The target is the Terminase ATPase subunit N-terminal domain-containing protein from Tannerella.

Target sequence: MTKQGQTKAARKQQRELGRLKFFYQHWTYKEIAEWLGVSENTIGKWAKEDEWKKEKRSLTQSREQSLLDAYKQLEEINANIAKREEGFRFPTKDERLARKDLRREIREMEAGSGIREVIDVSQAILNWLRAFDPVKAIEVSGIFDQYIKDTIR

Starting minibinder sequence: MSEEKRRRFRRKIDLWEREIDALMNFIERNPENLFIPSLDLIQIISELDEFVRSEDFKPTEEELERVQNFELKQLPRLDEVYRRVYQ

This is the structural model for those sequences.
């Protein structure tokens, strides 16, 4: 392996690590540069060429988080309708269709009530359990996942 | 950095390395997307990240390389898990 070939392989690994720290750990370009031992200008070049900001905005969420987002969208539509002048507080055609689709999506994913609360409590219990028995925490996380999937229909 | 502080640092890194690898293996071997385990994985990695970014993190060169090598192993796996679960 030549110095040039070695430098290219190391630079590729740094570029990928920098991208992932920006995406999933939300590091600034300055922090990434300091962590990797490269210039901030180098990070800026990589971010521009690889479109880090655009790709990060396009990241999608899991199915379970989609349920929570569906509730939020429904609330927003209803709030906008309620803000209108009296006598005009009824949905447009597009709003009626969007609410119908969101309500159907919610019914299909929810076995009753409280799925958001179940997710939040599951994470709290797992965080607590991990301190005492991390192997058990992994097992229990799978059990919680199955319960939530069985609850969403 | 005191000897006790450095021992605590190394124990924390040892623990995170084991927990993250074990949880990642659990997720990866399951053919279905696992939402709750993936959220737990993200939280554990965020805890390591908070420690690494803290003013208390003052690694030796060897310790820095250890953490960076661990991240090079695990962050690409996280990326794949996230994209799989999301789709």
């Amino acid at each position: 392996m030549t110095k040039q070939g070695q430098t290219k392989a190391a630079r590729k690994q740094q570029r990928e690590l920098g991208r992932l720290k920006f995406f999933y750990q939300h590091w600034t370009y300055k922090e990434i540069a300091e962590w990797l031992g490269v210039s901030e200008n180098t990070i800026g070049k990589w971010a521009k060429e690889d479109e880090w900001k655009k790709e990060k905005r396009s990241l999608t969420q899991s199915r379970e988080q989609s349920l929570l987002d569906a509730y939020k969208q429904l609330e927003e539509i209803n709030a906008n309708i309620a803000k209108r002048e009296e006598g005009f507080r009824f949905p447009t055609k597009d709003e009626r269709l969007a609410r119908k689709d969101l309500r159907r999506e919610i019914r299909e994913m929810e076995a009753g009530s409280g799925i958001r609360e179940v997710i939040d409590v599951s994470q709290a219990i797992l965080n607590w359990l991990r301190a005492f028995d991390p192997v058990k925490a992994i097992e229990v996380s799978g059990i919680f996942d199955q319960y939530i999937k069985d609850t969403i229909r | 950095m005191s000897e006790e502080k450095r021992r605590r640092f190394r124990r924390k890194i040892d623990l995170w390395e084991r927990e993250i690898d074990a949880l990642m293996n659990f997720i990866e071997r399951n053919p279905e997307n696992l939402f709750i385990p993936s959220l737990d994985l993200i939280q554990i990695i965020s805890e390591l990240d908070e420690f690494v970014r803290s003013e208390d993190f003052k690694p030796t060169e060897e310790e820095l390389e250890r953490v960076q090598n661990f991240e090079l192993k695990q962050l690409p796996r996280l990326d794949e898990v996230y994209r799989r679960v999301y789709q």

All structures and binding effects described here are computed predictions, not measurements.

## Design 1: I45S

Ile45, in the binder's second helix, only grazes target Gln25. The mutation I45S, to a small polar residue, is predicted to make a much worse binder. The variant has no reliable modelled pose, and so light a contact does not explain the loss. Isoleucine may instead support the binder's own fold. The starting design remains the parent sequence, on which mutations are made until one improves it.

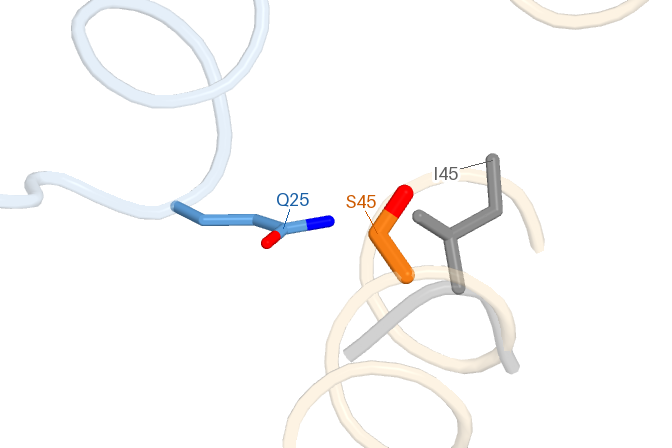
I45S beside target Gln25, with the old side chain in gray, the new one in orange and the target in blue. In every panel, a dashed line is a polar contact in that particular model; a bond that most other predictions lack is treated as absent in the text.

## Design 2: L39P

Binder Leu39, also in helix 2, rests against target Gln123. The binder bearing L39P falls far short of the parent sequence in the predictions, and its position on the target is uncertain. Proline lacks the backbone NH that helical hydrogen bonding needs, so it probably distorts this segment as well as removing the leucine contact. Leu39 stays.

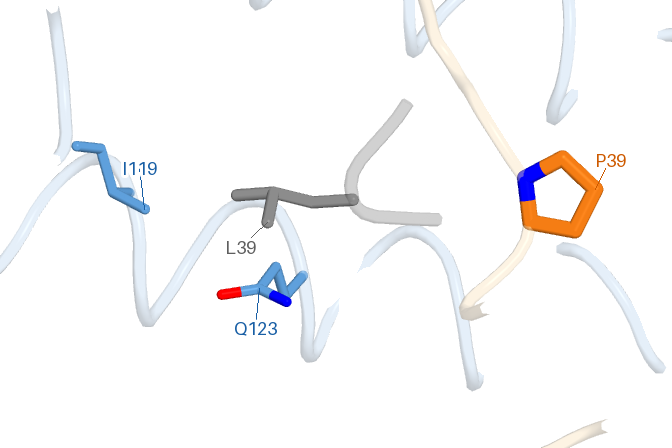
L39P laid onto the parent's pose, with target Ile119 and Gln123.

## Design 3: V52E

Val52, in binder helix 2, lies against target Trp27 and Trp35. Following V52E, the binder is expected to hold the target about as tightly as the parent sequence does.

The glutamate forms a salt bridge with target Lys21, and binder Leu72 reaches target Glu16. Meanwhile, target Trp35 loses its packing with binder Phe57 and Val67 and its backbone hydrogen bond with binder Gln68. These gains and losses plausibly cancel, and the mutation is not carried forward.

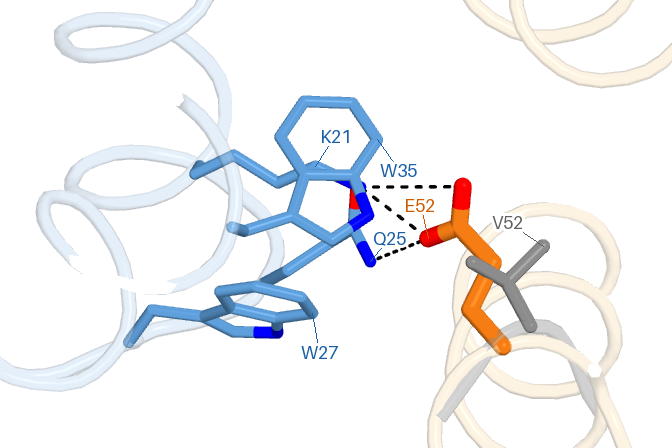
V52E among target Lys21, Gln25, Trp27 and Trp35.

## Design 4: R53V

The next binder residue, Arg53, leans on target Trp27 and forms a salt bridge with target Glu31. For R53V, the predicted consequence is that binding worsens sharply. No dependable pose emerges. Valine is short, uncharged and a poorer helix former than arginine, and any of these differences could contribute. Arg53 is kept.

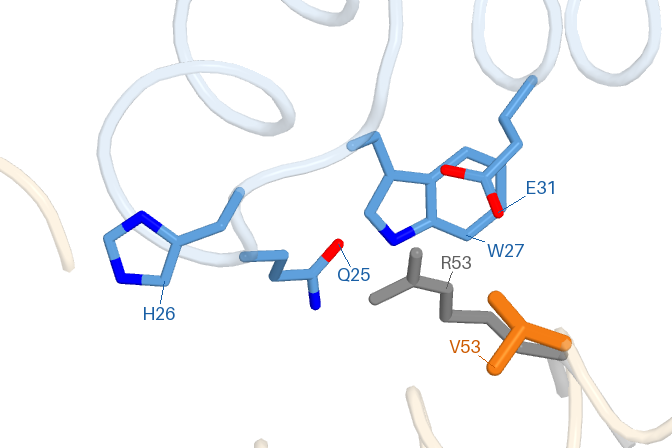
R53V superimposed on the parent's pose, near target Trp27 and Glu31.

## Design 5: F35L

Near the start of helix 2, binder Phe35 contacts target Glu64 and Ile119, while its backbone hydrogen-bonds to target Asp145. Modelling of F35L indicates impaired binding to the target. The new contacts are uncertain, but leucine is still hydrophobic, which suggests that the ring's size or flat shape matters. The parent sequence is unchanged.

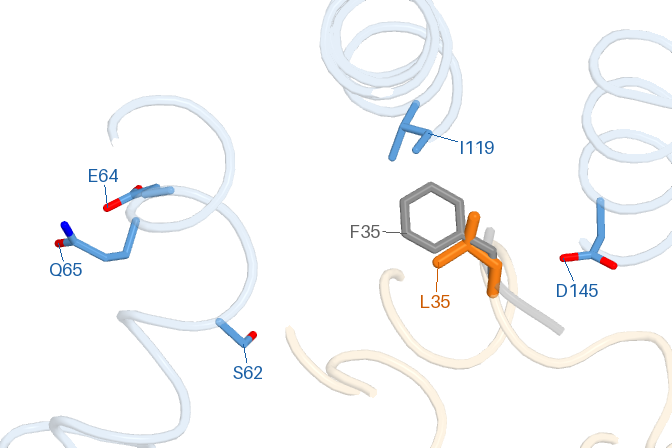
F35L with target Glu64, Ile119 and Asp145.

## Design 6: D79I

Asp79, in binder helix 3, forms a salt bridge with target Arg19, touches target Leu20 and Tyr24, and hydrogen-bonds to that tyrosine. With D79I, predicted binding goes down steeply. The variant cannot be placed with confidence. Isoleucine can neither pair with a charge nor accept a side-chain hydrogen bond, which probably accounts for the drop. Asp79 stays.

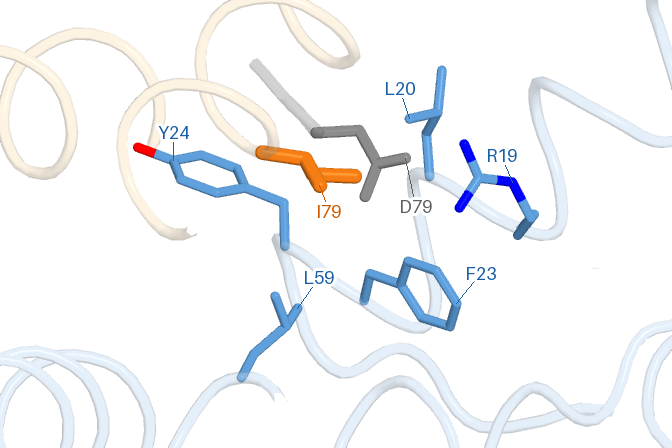
D79I with target Arg19, Leu20 and Tyr24.

## Design 7: I44E

Ile44, midway along binder helix 2, sits against target Arg130. The prediction marks I44E as probably a much worse binder, with no trustworthy pose, and the mutation is dropped.

A glutamate near an arginine looks attractive, but binder Glu19, Asp40 and Glu47 already pair with this one. Another acid may crowd the area with negative charge while giving up nonpolar packing.

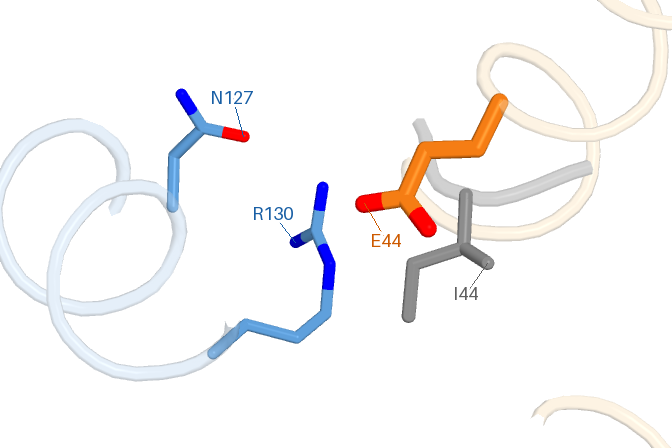
I44E overlaid on the parent's pose beside target Arg130 and Asn127.

## Design 8: F35I

Here a branched aliphatic side chain replaces the binder ring that meets target Glu64 and Ile119. The binder bearing F35I is predicted to underperform the parent sequence. Its pose is unresolved, but the result matches that for leucine: hydrophobic character alone seems unable to replace phenylalanine, which is retained.

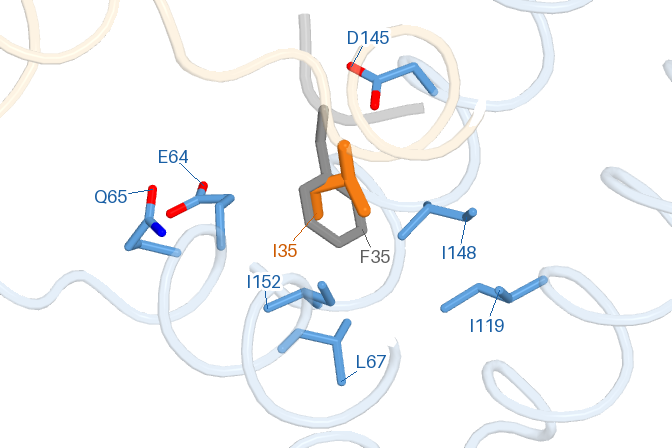
F35I with target Glu64, Ile119, Asp145 and Ile148.

## Design 9: D79F

Binder Asp79, the partner of target Arg19 and Tyr24, now becomes aromatic. Following D79F, the binder is expected to bind far less tightly. A ring could in principle stack on the tyrosine, but no reliable structure supports that. Added nonpolar surface apparently cannot make up for the carboxylate, and the parent sequence stands.

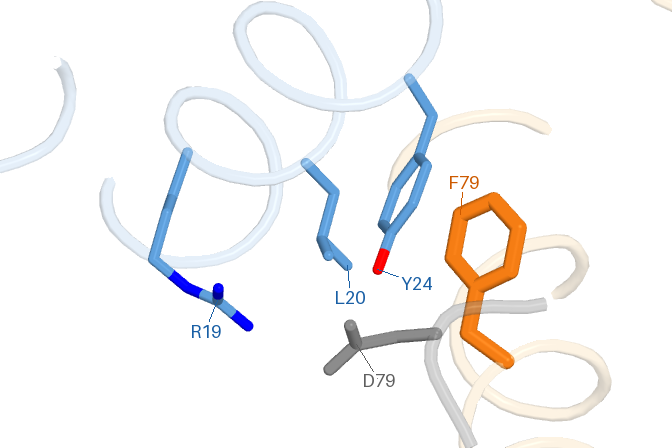
D79F placed on the parent's pose, with target Arg19, Leu20 and Tyr24.

## Design 10: F35E

This mutation puts an acid where binder Phe35 touches target Glu64 and Ile119. The computed consequence of F35E is that binding worsens greatly, more than with leucine or isoleucine. Without a credible pose, the reason is an inference: glutamate gives up hydrophobic packing and may also be repelled by target Glu64 and Asp145. It is not kept.

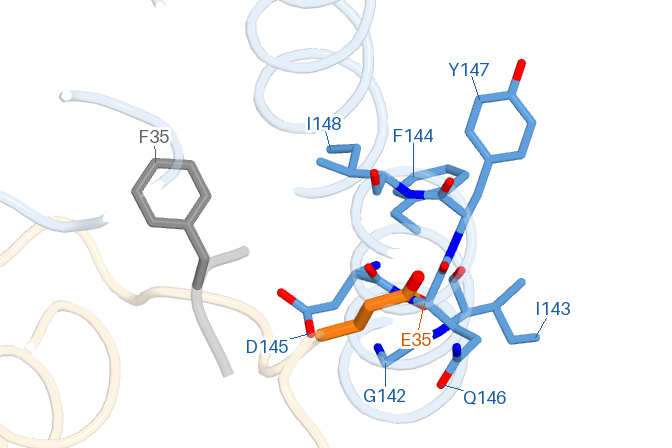
F35E laid onto the parent's pose, near target Phe144, Asp145 and Ile148.

## Design 11: R53M

Methionine offers a long, flexible, neutral chain where binder Arg53 meets target Trp27 and Glu31. For R53M, the model reports severely impaired binding. The complex is too uncertain to read contacts from. Methionine suits a helix yet fares as valine does, so arginine's charged tip is the likelier missing feature in both. Arg53 remains.

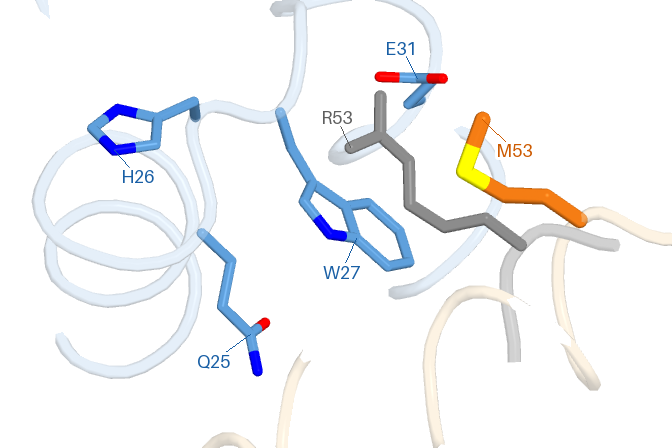
R53M superimposed on the parent's pose, with target Trp27 and Glu31.

## Design 12: D79L

Leucine, a good helix former, replaces binder Asp79 beside target Arg19, Leu20 and Tyr24. What happens to predicted binding with D79L is that it falls a long way. Again there is no settled pose. Isoleucine, phenylalanine and leucine differ in shape but share an outcome, pointing to the lost polar interactions as the common cause. The mutation is discarded.

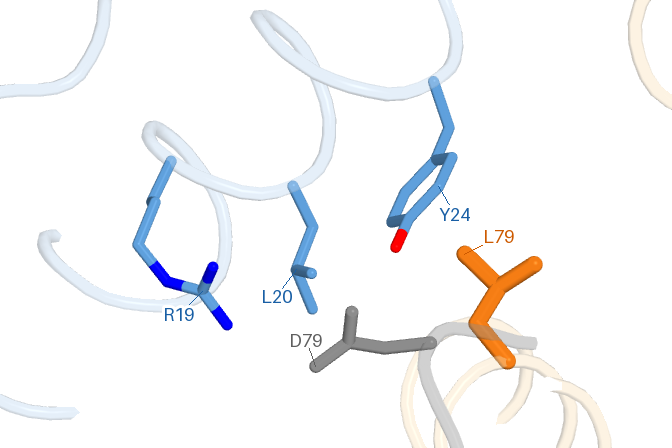
D79L overlaid on the parent's pose, with target Arg19, Leu20 and Tyr24.

## Design 13: V67I

Val67, in binder helix 3, nestles against target Trp35. By prediction, V67I is probably a neutral change.

Although larger, isoleucine only brushes the tryptophan. Binder Leu75 gains contact with target Glu16, while binder Pro76 and Asp79 stop packing against target Leu20, and the aspartate also loses its packing with target Tyr24. The extra carbon seems to shift contacts without net benefit, so Val67 stays.

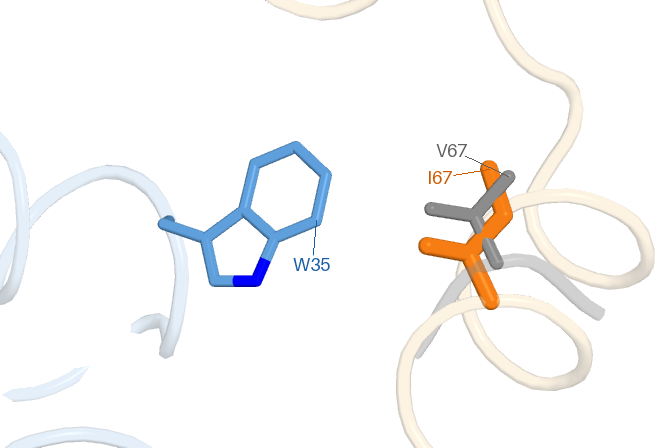
V67I next to target Trp35.

## Design 14: I45Q

Binder Ile45, with its faint contact to target Gln25, becomes a polar residue larger than serine. The binder bearing I45Q is computed to perform far below the parent sequence. It has no convincing pose, and the interface again offers little explanation. Both polar replacements fare poorly, consistent with a need for hydrophobic packing within the binder. Ile45 is retained.

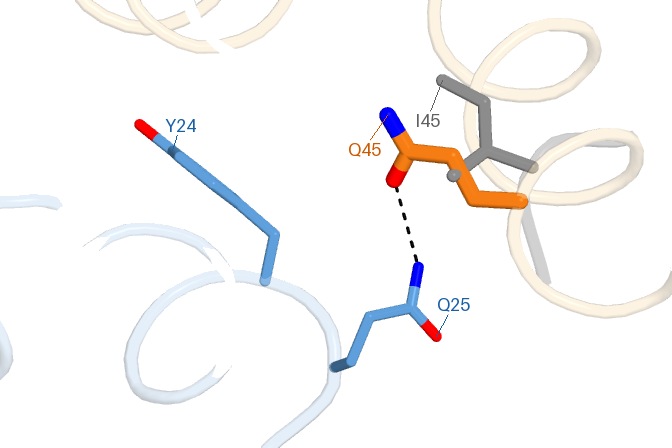
I45Q beside target Tyr24 and Gln25.

## Design 15: D40Y

Asp40, in binder helix 2, touches target Leu126 and forms a salt bridge with target Arg130. Following D40Y, the binder is predicted to bind much more tightly.

Tyrosine gives up the salt bridge and lies against target Arg130, Ala137 and Ile138. Elsewhere, binder Gln43 gains contact with target Asn127, and binder Phe35 loses contact with target Glu64. The ring probably covers nonpolar surface that aspartate cannot reach, and the salt bridge may be dispensable because other binder acids pair with the same arginine. This design becomes the parent sequence.

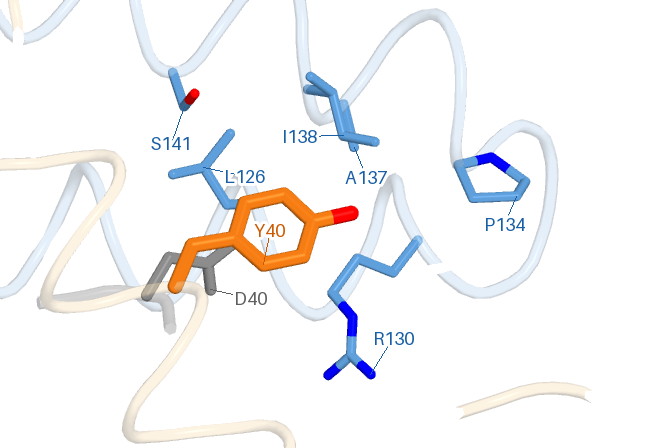
D40Y among target Leu126, Arg130, Ala137 and Ile138.

## Design 16: W16Y

Trp16, in binder helix 1, makes only glancing contact with target Arg130. When W16Y is added to D40Y, the predicted consequence is that binding improves.

Tyrosine touches the arginine just as lightly, so the local contact does not explain the gain. Binder Phe35 regains target Glu64, and binder Ile42 meets target Tyr24 and Gln25. Binder Gln43 loses its packing with target Asn127, while binder Asp49 loses its packing with target Gln25 and its hydrogen bond to target Trp27. The smaller ring may let the helices settle differently. W16Y joins the parent sequence.

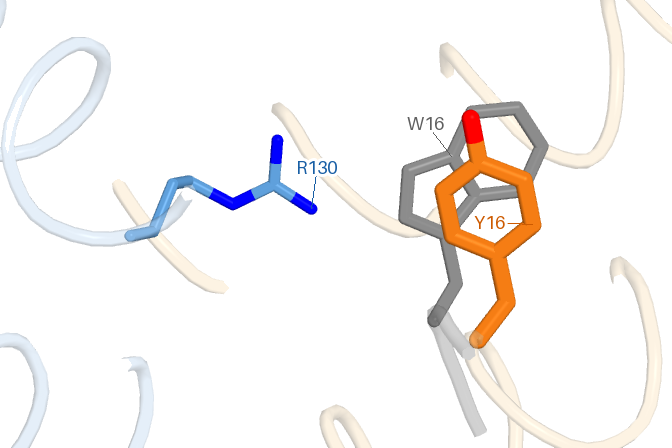
W16Y near target Arg130.

## Design 17: Q68R

Gln68, in binder helix 3, contacts target Leu17 and Trp35 and hydrogen-bonds to the tryptophan's backbone. Modelling of Q68R gives essentially unaltered binding. Arginine makes the same contacts, and the backbone of binder Glu32 gains a hydrogen bond to target Lys149. Either long hydrogen-bond donor seems to serve here, and the parent sequence keeps glutamine.

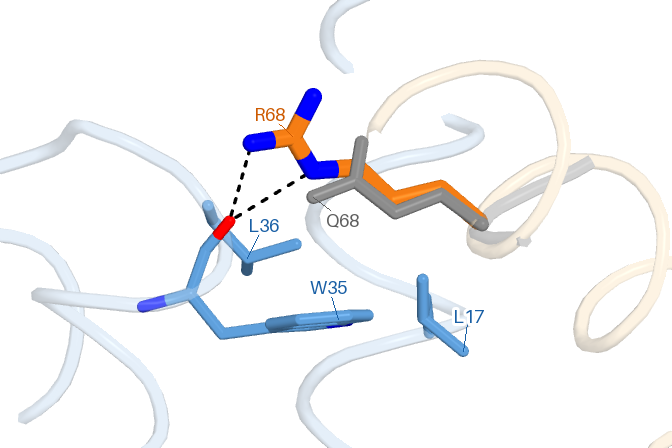
Q68R with target Leu17, Trp35 and Leu36.

## What the target wants

The best design overall is D40Y/W16Y, which has a confidently modelled interface and is predicted to bind far better than the starting design.

Its sequence: MSEEKRRRFRRKIDLYEREIDALMNFIERNPENLFIPSLYLIQIISELDEFVRSEDFKPTEEELERVQNFELKQLPRLDEVYRRVYQ

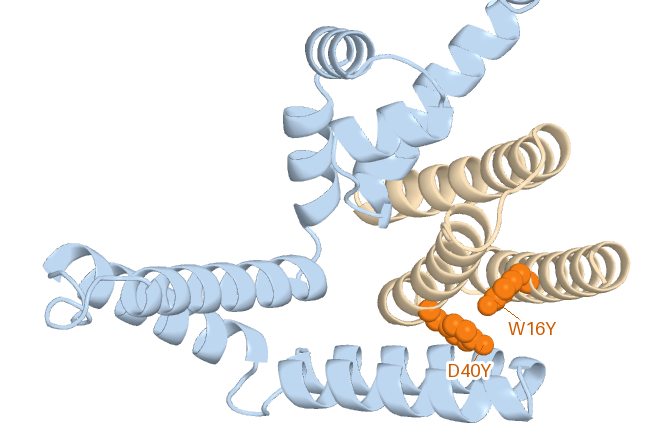
The whole final complex, with the target in pale blue, the binder in pale orange and binder Tyr16 and Tyr40 as orange spheres.

Along the target surface from Ile119 to Ile148, the predictions favor nonpolar packing by binder Phe35, Ile36, Pro37, Leu39 and Tyr40. Binder position 35 prefers phenylalanine to aliphatic residues and especially to an acid. Position 40 does far better with tyrosine than with aspartate, while binder Glu19 and Glu47 supply the charge partners for target Arg130. Tyrosine is also favored over tryptophan at binder position 16, perhaps indirectly.

Toward the target's N-terminus, the predictions favor a mix of packing and charge. Binder Val52, Leu64 and Val67 gather around target Trp35, and binder Leu75, Leu78 and Tyr82 cover target Leu20 and Tyr24. Binder position 79 favors aspartate, facing target Arg19 and Tyr24. Binder position 53 favors arginine, although in the final model it lies against target Trp35 without its original salt bridge, so its exact role is uncertain. Binder positions 52, 67 and 68 tolerate the replacements tried but gain nothing from them.

The predictions disfavor hydrophobic replacements for binder Arg53 or Asp79, proline at 39, glutamate at 35 or 44, and polar residues at 45, even though that position hardly meets the target.